# Substitutions in a minibinder against a Fic-like domain protein

The target is the Filamentation induced by cAMP protein Fic-like C-terminal domain-containing protein from Gammaproteobacteria.

Target sequence: MIHLPVHPKAQEIISDPVSDPVTNLLYLLEQEDLGTAQLMKALNISHRSYFRKAYLQVGLDLGLIVMTLPDKPNSRNQKYHLTSKGKQLLQQVKER

Starting binder sequence: SLSRRLLTTAEKAKRTDDDDEFERYQDAIDPLIMLLERQAAAEGPEARKAAKELIFYVFDLLN

Predicted structure:
Amino acid sequence: MIHLPVHPKAQEIISDPVSDPVTNLLYLLEQEDLGTAQLMKALNISHRSYFRKAYLQVGLDLGLIVMTLPDKPNSRNQKYHLTSKGKQLLQQVKER
Amino acid sequence: SLSRRLLTTAEKAKRTDDDDEFERYQDAIDPLIMLLERQAAAEGPEARKAAKELIFYVFDLLN
């Protein structure tokens, strides 16, 4: 549900195309690029297949994150980087 | 035990430097984690806490 402050701008940015799981993923990546195991530990998630499908793939599909090693998707050194679009979405969530 | 199997597999994953082999070890680790959590859920909150601690130790091994 949209809770409206008196401020008209808040209504323009209140969209829920991104669930709380993906938002939490974006917050973590705001500080530094992180790998799958690091992200799962920080999010208290134990199930890798679920995490990849529900968090990483969603963030990638929406253009909110990118792989740091796109040519080696299975690299043990793979990390994820927050895009400008992802940063903008986080700023909108923070202003809500 | 599930804990021993998980740790043994994670140590093998840590030692490999081949990405495809690393992915195969992670594929073997995933079901062990699921079974460990299922076992711990049946045993109670102390077991659930211990399972999470072991799982996150494994994540630290894998980076």

All structures and binding effects described here are computed predictions, not measurements.

## E23Y/E37L/D60E

Binder E23 forms salt bridges with target R48 and R52, E37 hydrogen-bonds to target S46 and H47, and D60 pairs with target K41. True or false: this candidate is predicted to outperform the starting design.

False, it is predicted to do far worse, with no reliable binding pose. Losing the polar contacts of two glutamates may be responsible.

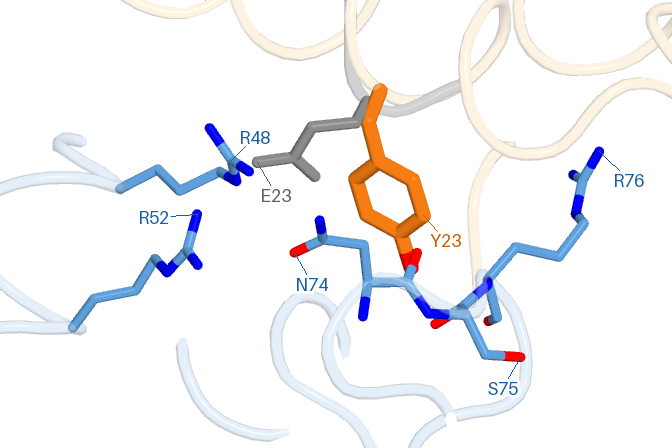
E23Y is overlaid on the earlier pose near target R48, R52 and N74, with the old side chain gray, the new one orange and target residues blue. Only one of the repeated predictions is pictured each time, with dashes for its possible hydrogen bonds; the text counts only contacts that most of the models share.

## K14Q/P45E/D60G

Binder K14 bonds through its backbone to target R76, P45 has no steady contact, and D60 pairs with target K41. Would this candidate lose grip?

Yes, its predicted grip loosens greatly, and its placement is uncertain. The contacts do not reveal which substitution is responsible.

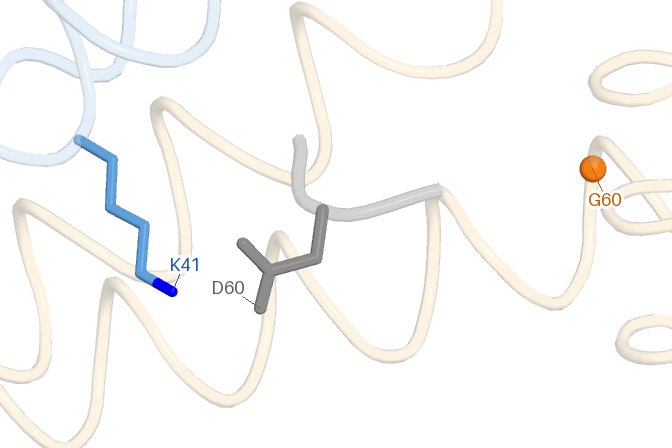
D60G is overlaid on the earlier pose beside target K41.

## M34L/K52S/F59Y

Binder M34 rests against target H47, K52 hydrogen-bonds to target S46, and F59 covers target A37, M40, K41 and S46. How does this candidate's affinity compare with the starting design's?

It is predicted to fall short. L34 keeps its contact, but S52 has no steady partner. Y59 bonds to the backbone of target S46 while leaving A37 and K41, so its hydroxyl may pull the ring out of place.

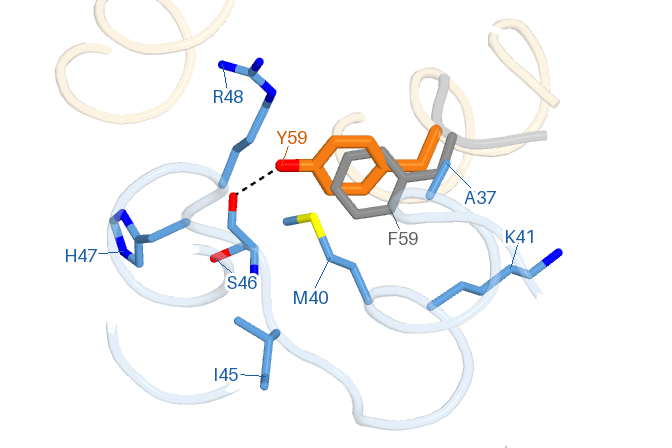
F59Y appears among target A37, M40, K41 and S46.

## Q26I/F56H/F59S

Binder Q26 lies against target R48, F56 against target K41 and N44, and F59 over the patch around target M40. What is the binding outcome?

A large predicted reduction, without a dependable pose. Replacing both phenylalanines with polar residues probably removes too much nonpolar packing.

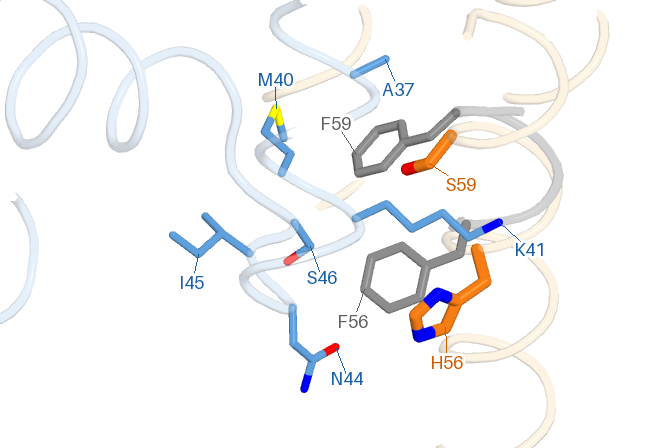
F59S and F56H appear near target M40, K41 and N44.

## E23F/M34H/F59V

Binder E23 pairs with target R48 and R52, M34 touches target H47, and F59 covers the target's M40 patch. True or false: this candidate is expected to beat the starting design.

False, it is expected to bind far more weakly, and no clear pose emerges. Phenylalanine cannot form salt bridges and valine covers less surface than a ring, so either loss could contribute.

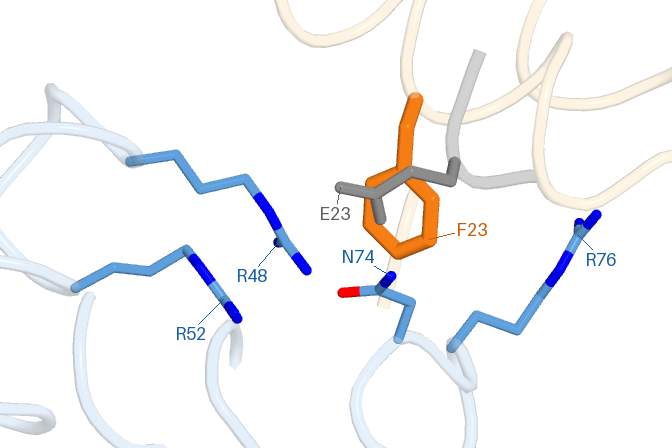
E23F appears near target R48, R52 and N74.

## D19E/D30S/N63K

Binder D19 touches target S75 and bonds to the backbone of R76. Binder D30 pairs with target R48, while N63 grazes target A37 and Q38. Would these substitutions loosen the grip?

Yes, the modelled grip is much looser and the pose unresolved. The lost D30 charge or the extra length at position 19 may be the cause. The starting design remains the best design so far.

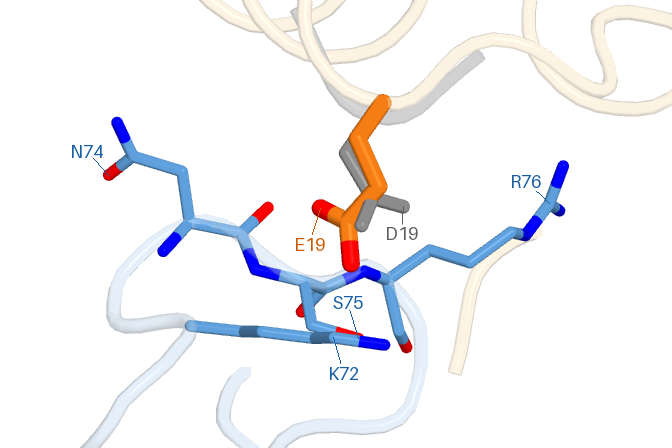
D19E is overlaid on the earlier pose near target S75 and R76.

## K14Q/F22Y/Q39E

The binder's K14 backbone and F22 ring both meet target R76, while Q39 has no steady partner. How does the affinity compare with that of the best design so far?

The candidate is predicted to outperform it, and all three substitutions carry forward. Q14 and Y22 keep the same contacts and E39 gains none, so these contacts do not explain the improvement. A more negative binder may suit this arginine- and lysine-rich site.

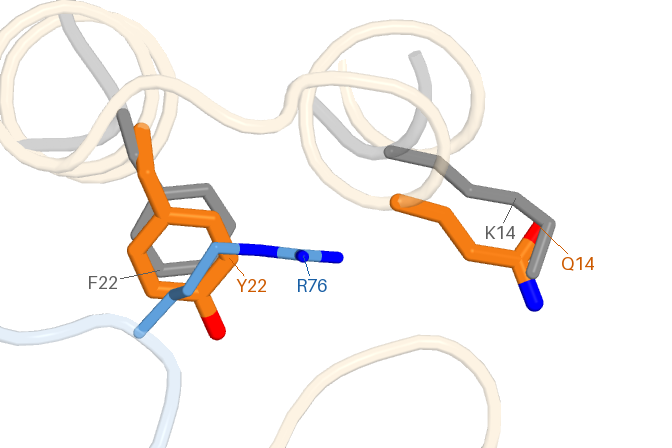
F22Y and K14Q appear beside target R76.

## K52Y/F59D/N63E

In the updated binder, K52 brushes target N44 and S46, F59 covers the target's M40 patch, and N63 bonds to the backbones of target A37, R76 and Q78. What happens to binding?

It is predicted to drop sharply, leaving no trustworthy pose. Pressing a charged aspartate against a largely nonpolar patch is probably costly, and E63 may disturb the bonds at the binder's tail.

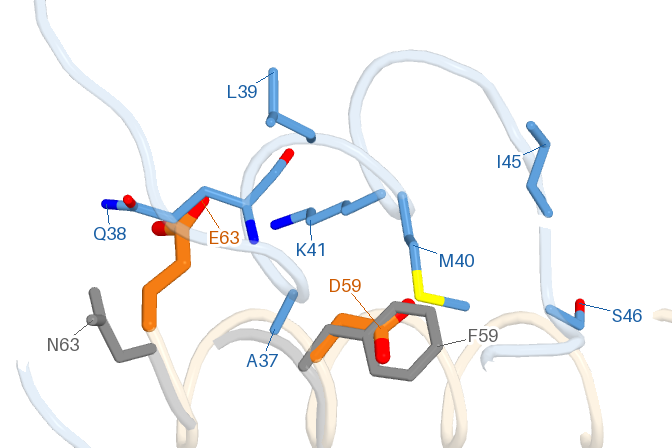
F59D and N63E are overlaid on the earlier pose near target A37, Q38, M40 and K41.

## D17F/M34S/E37Q

Binder D17 grazes target R76, M34 touches target H47, and E37 bonds to target S46 and H47. True or false: this candidate is predicted to surpass the best design so far.

False, its computed binding is far poorer and its position uncertain. Glutamine may accept those hydrogen bonds less well than charged glutamate, though its effect is not isolated.

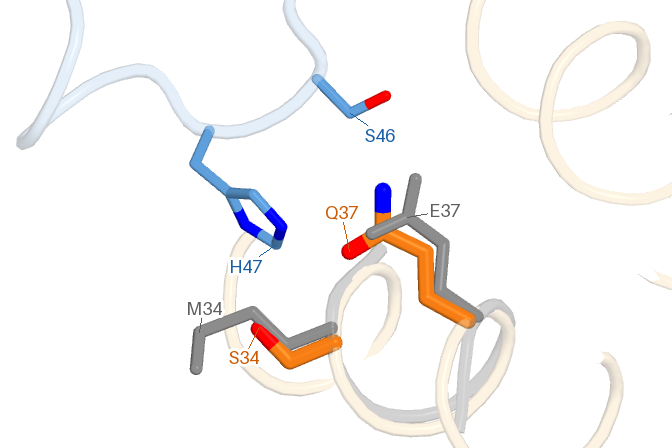
E37Q and M34S are overlaid on the earlier pose beside target S46 and H47.

## D27N/M34I

Binder D27 forms a salt bridge with target R48, and M34 leans on target H47. Would this candidate lose its hold?

No, its predicted hold tightens, and both substitutions are kept. N27 hydrogen-bonds to target R48, and I34 still meets target H47. With binder E23 and D30 also pairing with that arginine, a third charge may be unnecessary. The bridge from E23 to target R52 disappears, suggesting that it is dispensable.

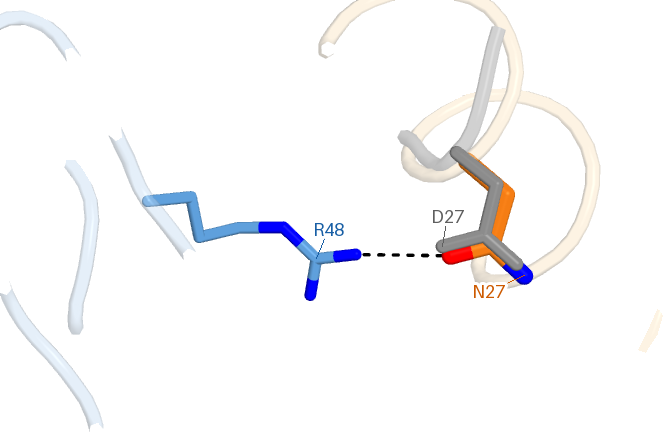
D27N appears beside target R48.

## P31V/K49R

Neither binder P31 nor K49 steadily touches the target. How does this candidate compare in affinity with the best design so far?

It falls far short in the prediction. Neither new residue gains a steady contact, and binder E23 loses touch with target N74. That explains little, although replacing a proline could reshape the second helix, which carries many interface residues.

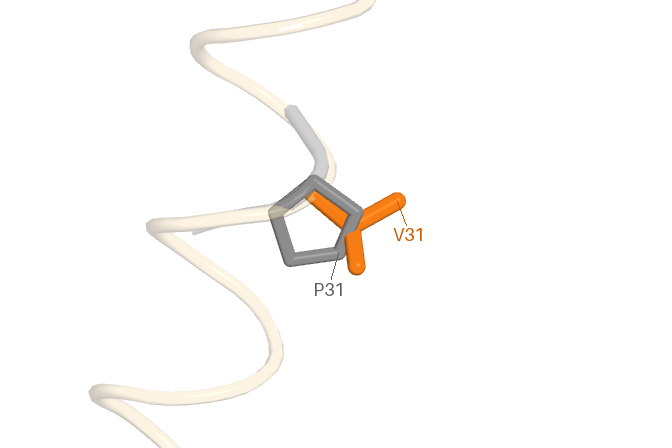
P31V appears with no target residue close enough to draw.

## A10G/R48M/D60G

A10 and the binder's own R48 have no steady target contact, while D60 forms a salt bridge with target K41. What is the effect on binding?

A predicted improvement, and all three substitutions carry forward. G60 only grazes target K41, but binder F56 gains target I45 and S46, and L62 gains target A37. The third helix may settle closer, with packing making up for the lost bridge, though no single substitution can take the credit.

With K14Q and D60G now both accepted, P45E becomes the suspect in the second candidate, although the surrounding sequence differs.

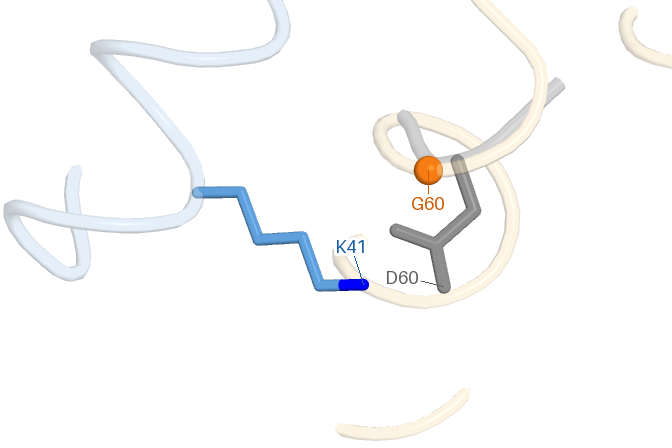
D60G appears beside target K41.

## E23K/L62Y/N63Y

Binder E23 pairs with target R48, L62 touches target A37, and N63 bonds to target A37, R76 and Q78. True or false: this candidate is expected to outdo the best design so far.

False, it is expected to bind much less well. K23 loses the salt bridge and probably repels target R48. Y62 merely brushes target R76, and Y63 trades hydrogen bonds for packing against target T36, A37 and R48. Binder D19 also loses its contacts with target S75 and R76.

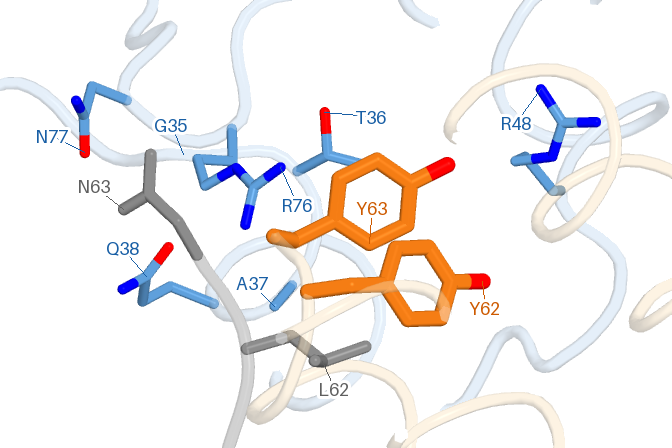
N63Y and L62Y appear near target T36, A37, R48 and R76.

## D18K/Y22N/Q26Y

Binder D18 grazes target R76, Y22 lies against that same arginine, and Q26 meets target R48. Would the grip weaken?

Yes, the predicted grip weakens greatly, with no settled pose. Plausible causes are the missing ring and added positive charge near target R76, or crowding near target R48.

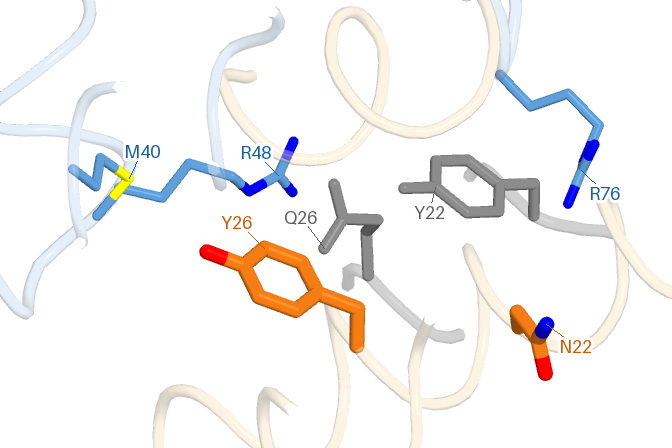
Y22N and Q26Y are overlaid on the earlier pose near target M40, R48 and R76.

## Y22F/E37L/G60A

Binder Y22 rests on target R76, E37 bonds to target S46 and H47, and G60 skims target K41. How does the affinity compare with that of the best design so far?

It is computed to fall far below, and the pose is unreliable. Phenylalanine served at position 22 in the starting design, so E37L, which removes hydrogen bonds, is a likelier cause. G60A may also contribute.

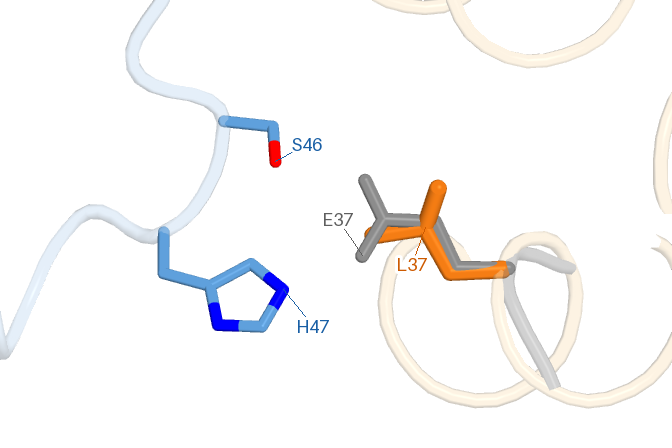
E37L is overlaid on the earlier pose beside target S46 and H47.

## E23W/I34T/I55L

Binder E23 pairs with target R48, I34 now only brushes target H47, and I55 sits against target S46. What is the result for binding?

A steep predicted reduction, without a credible pose. Every candidate that replaces E23 fares poorly, which suggests that its bridge to target R48 matters, although it never changes alone.

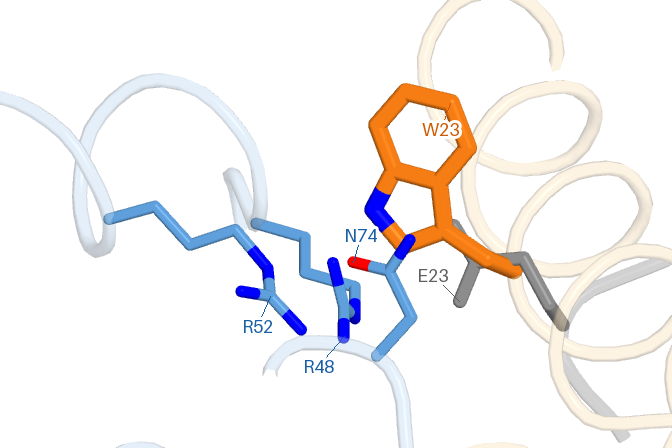
E23W appears near target R48, R52 and N74.

## A10G/K14Q/F22Y/D27N/M34I/Q39E/R48M/D60G

The best design overall carries these eight substitutions. It is predicted to bind far better than the starting design, with a confidently modelled interface.

Final binder sequence: SLSRRLLTTGEKAQRTDDDDEYERYQNAIDPLIILLEREAAAEGPEAMKAAKELIFYVFGLLN

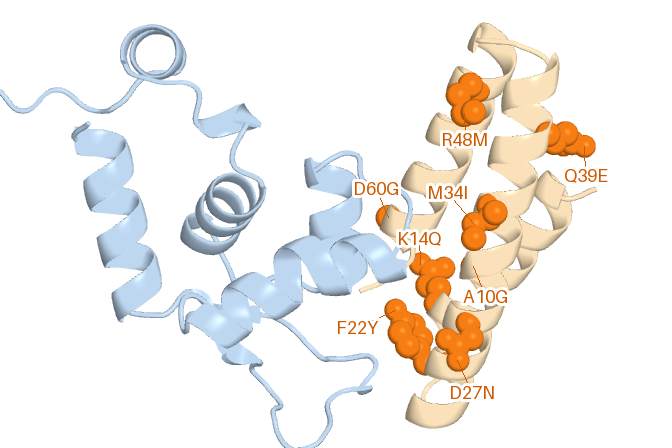
The final complex shows the target in pale blue and the binder in pale orange, with substituted side chains as orange spheres.

## What this target wants from a binder

The predictions favor acidic and polar side chains along the binder's second helix. E23, Q26, N27 and D30 surround target R48, while E37 bonds to target S46 and H47. Target R76 is held by an aromatic ring at binder position 22, the backbone at 14 and 16, and hydrogen bonds from D19 and N63.

On the third helix and tail, they favor nonpolar packing, with I55, F56, F59 and L62 covering the target surface between A37 and S46, and K52 adding a hydrogen bond to target S46. Salt bridges from binder positions 27 and 60 appear optional.

The predictions argue against replacing binder E23, E37, F59 or N63, and suggest caution with P31 and P45 despite their lack of steady contacts. Because every candidate combines substitutions, each of these preferences remains an inference.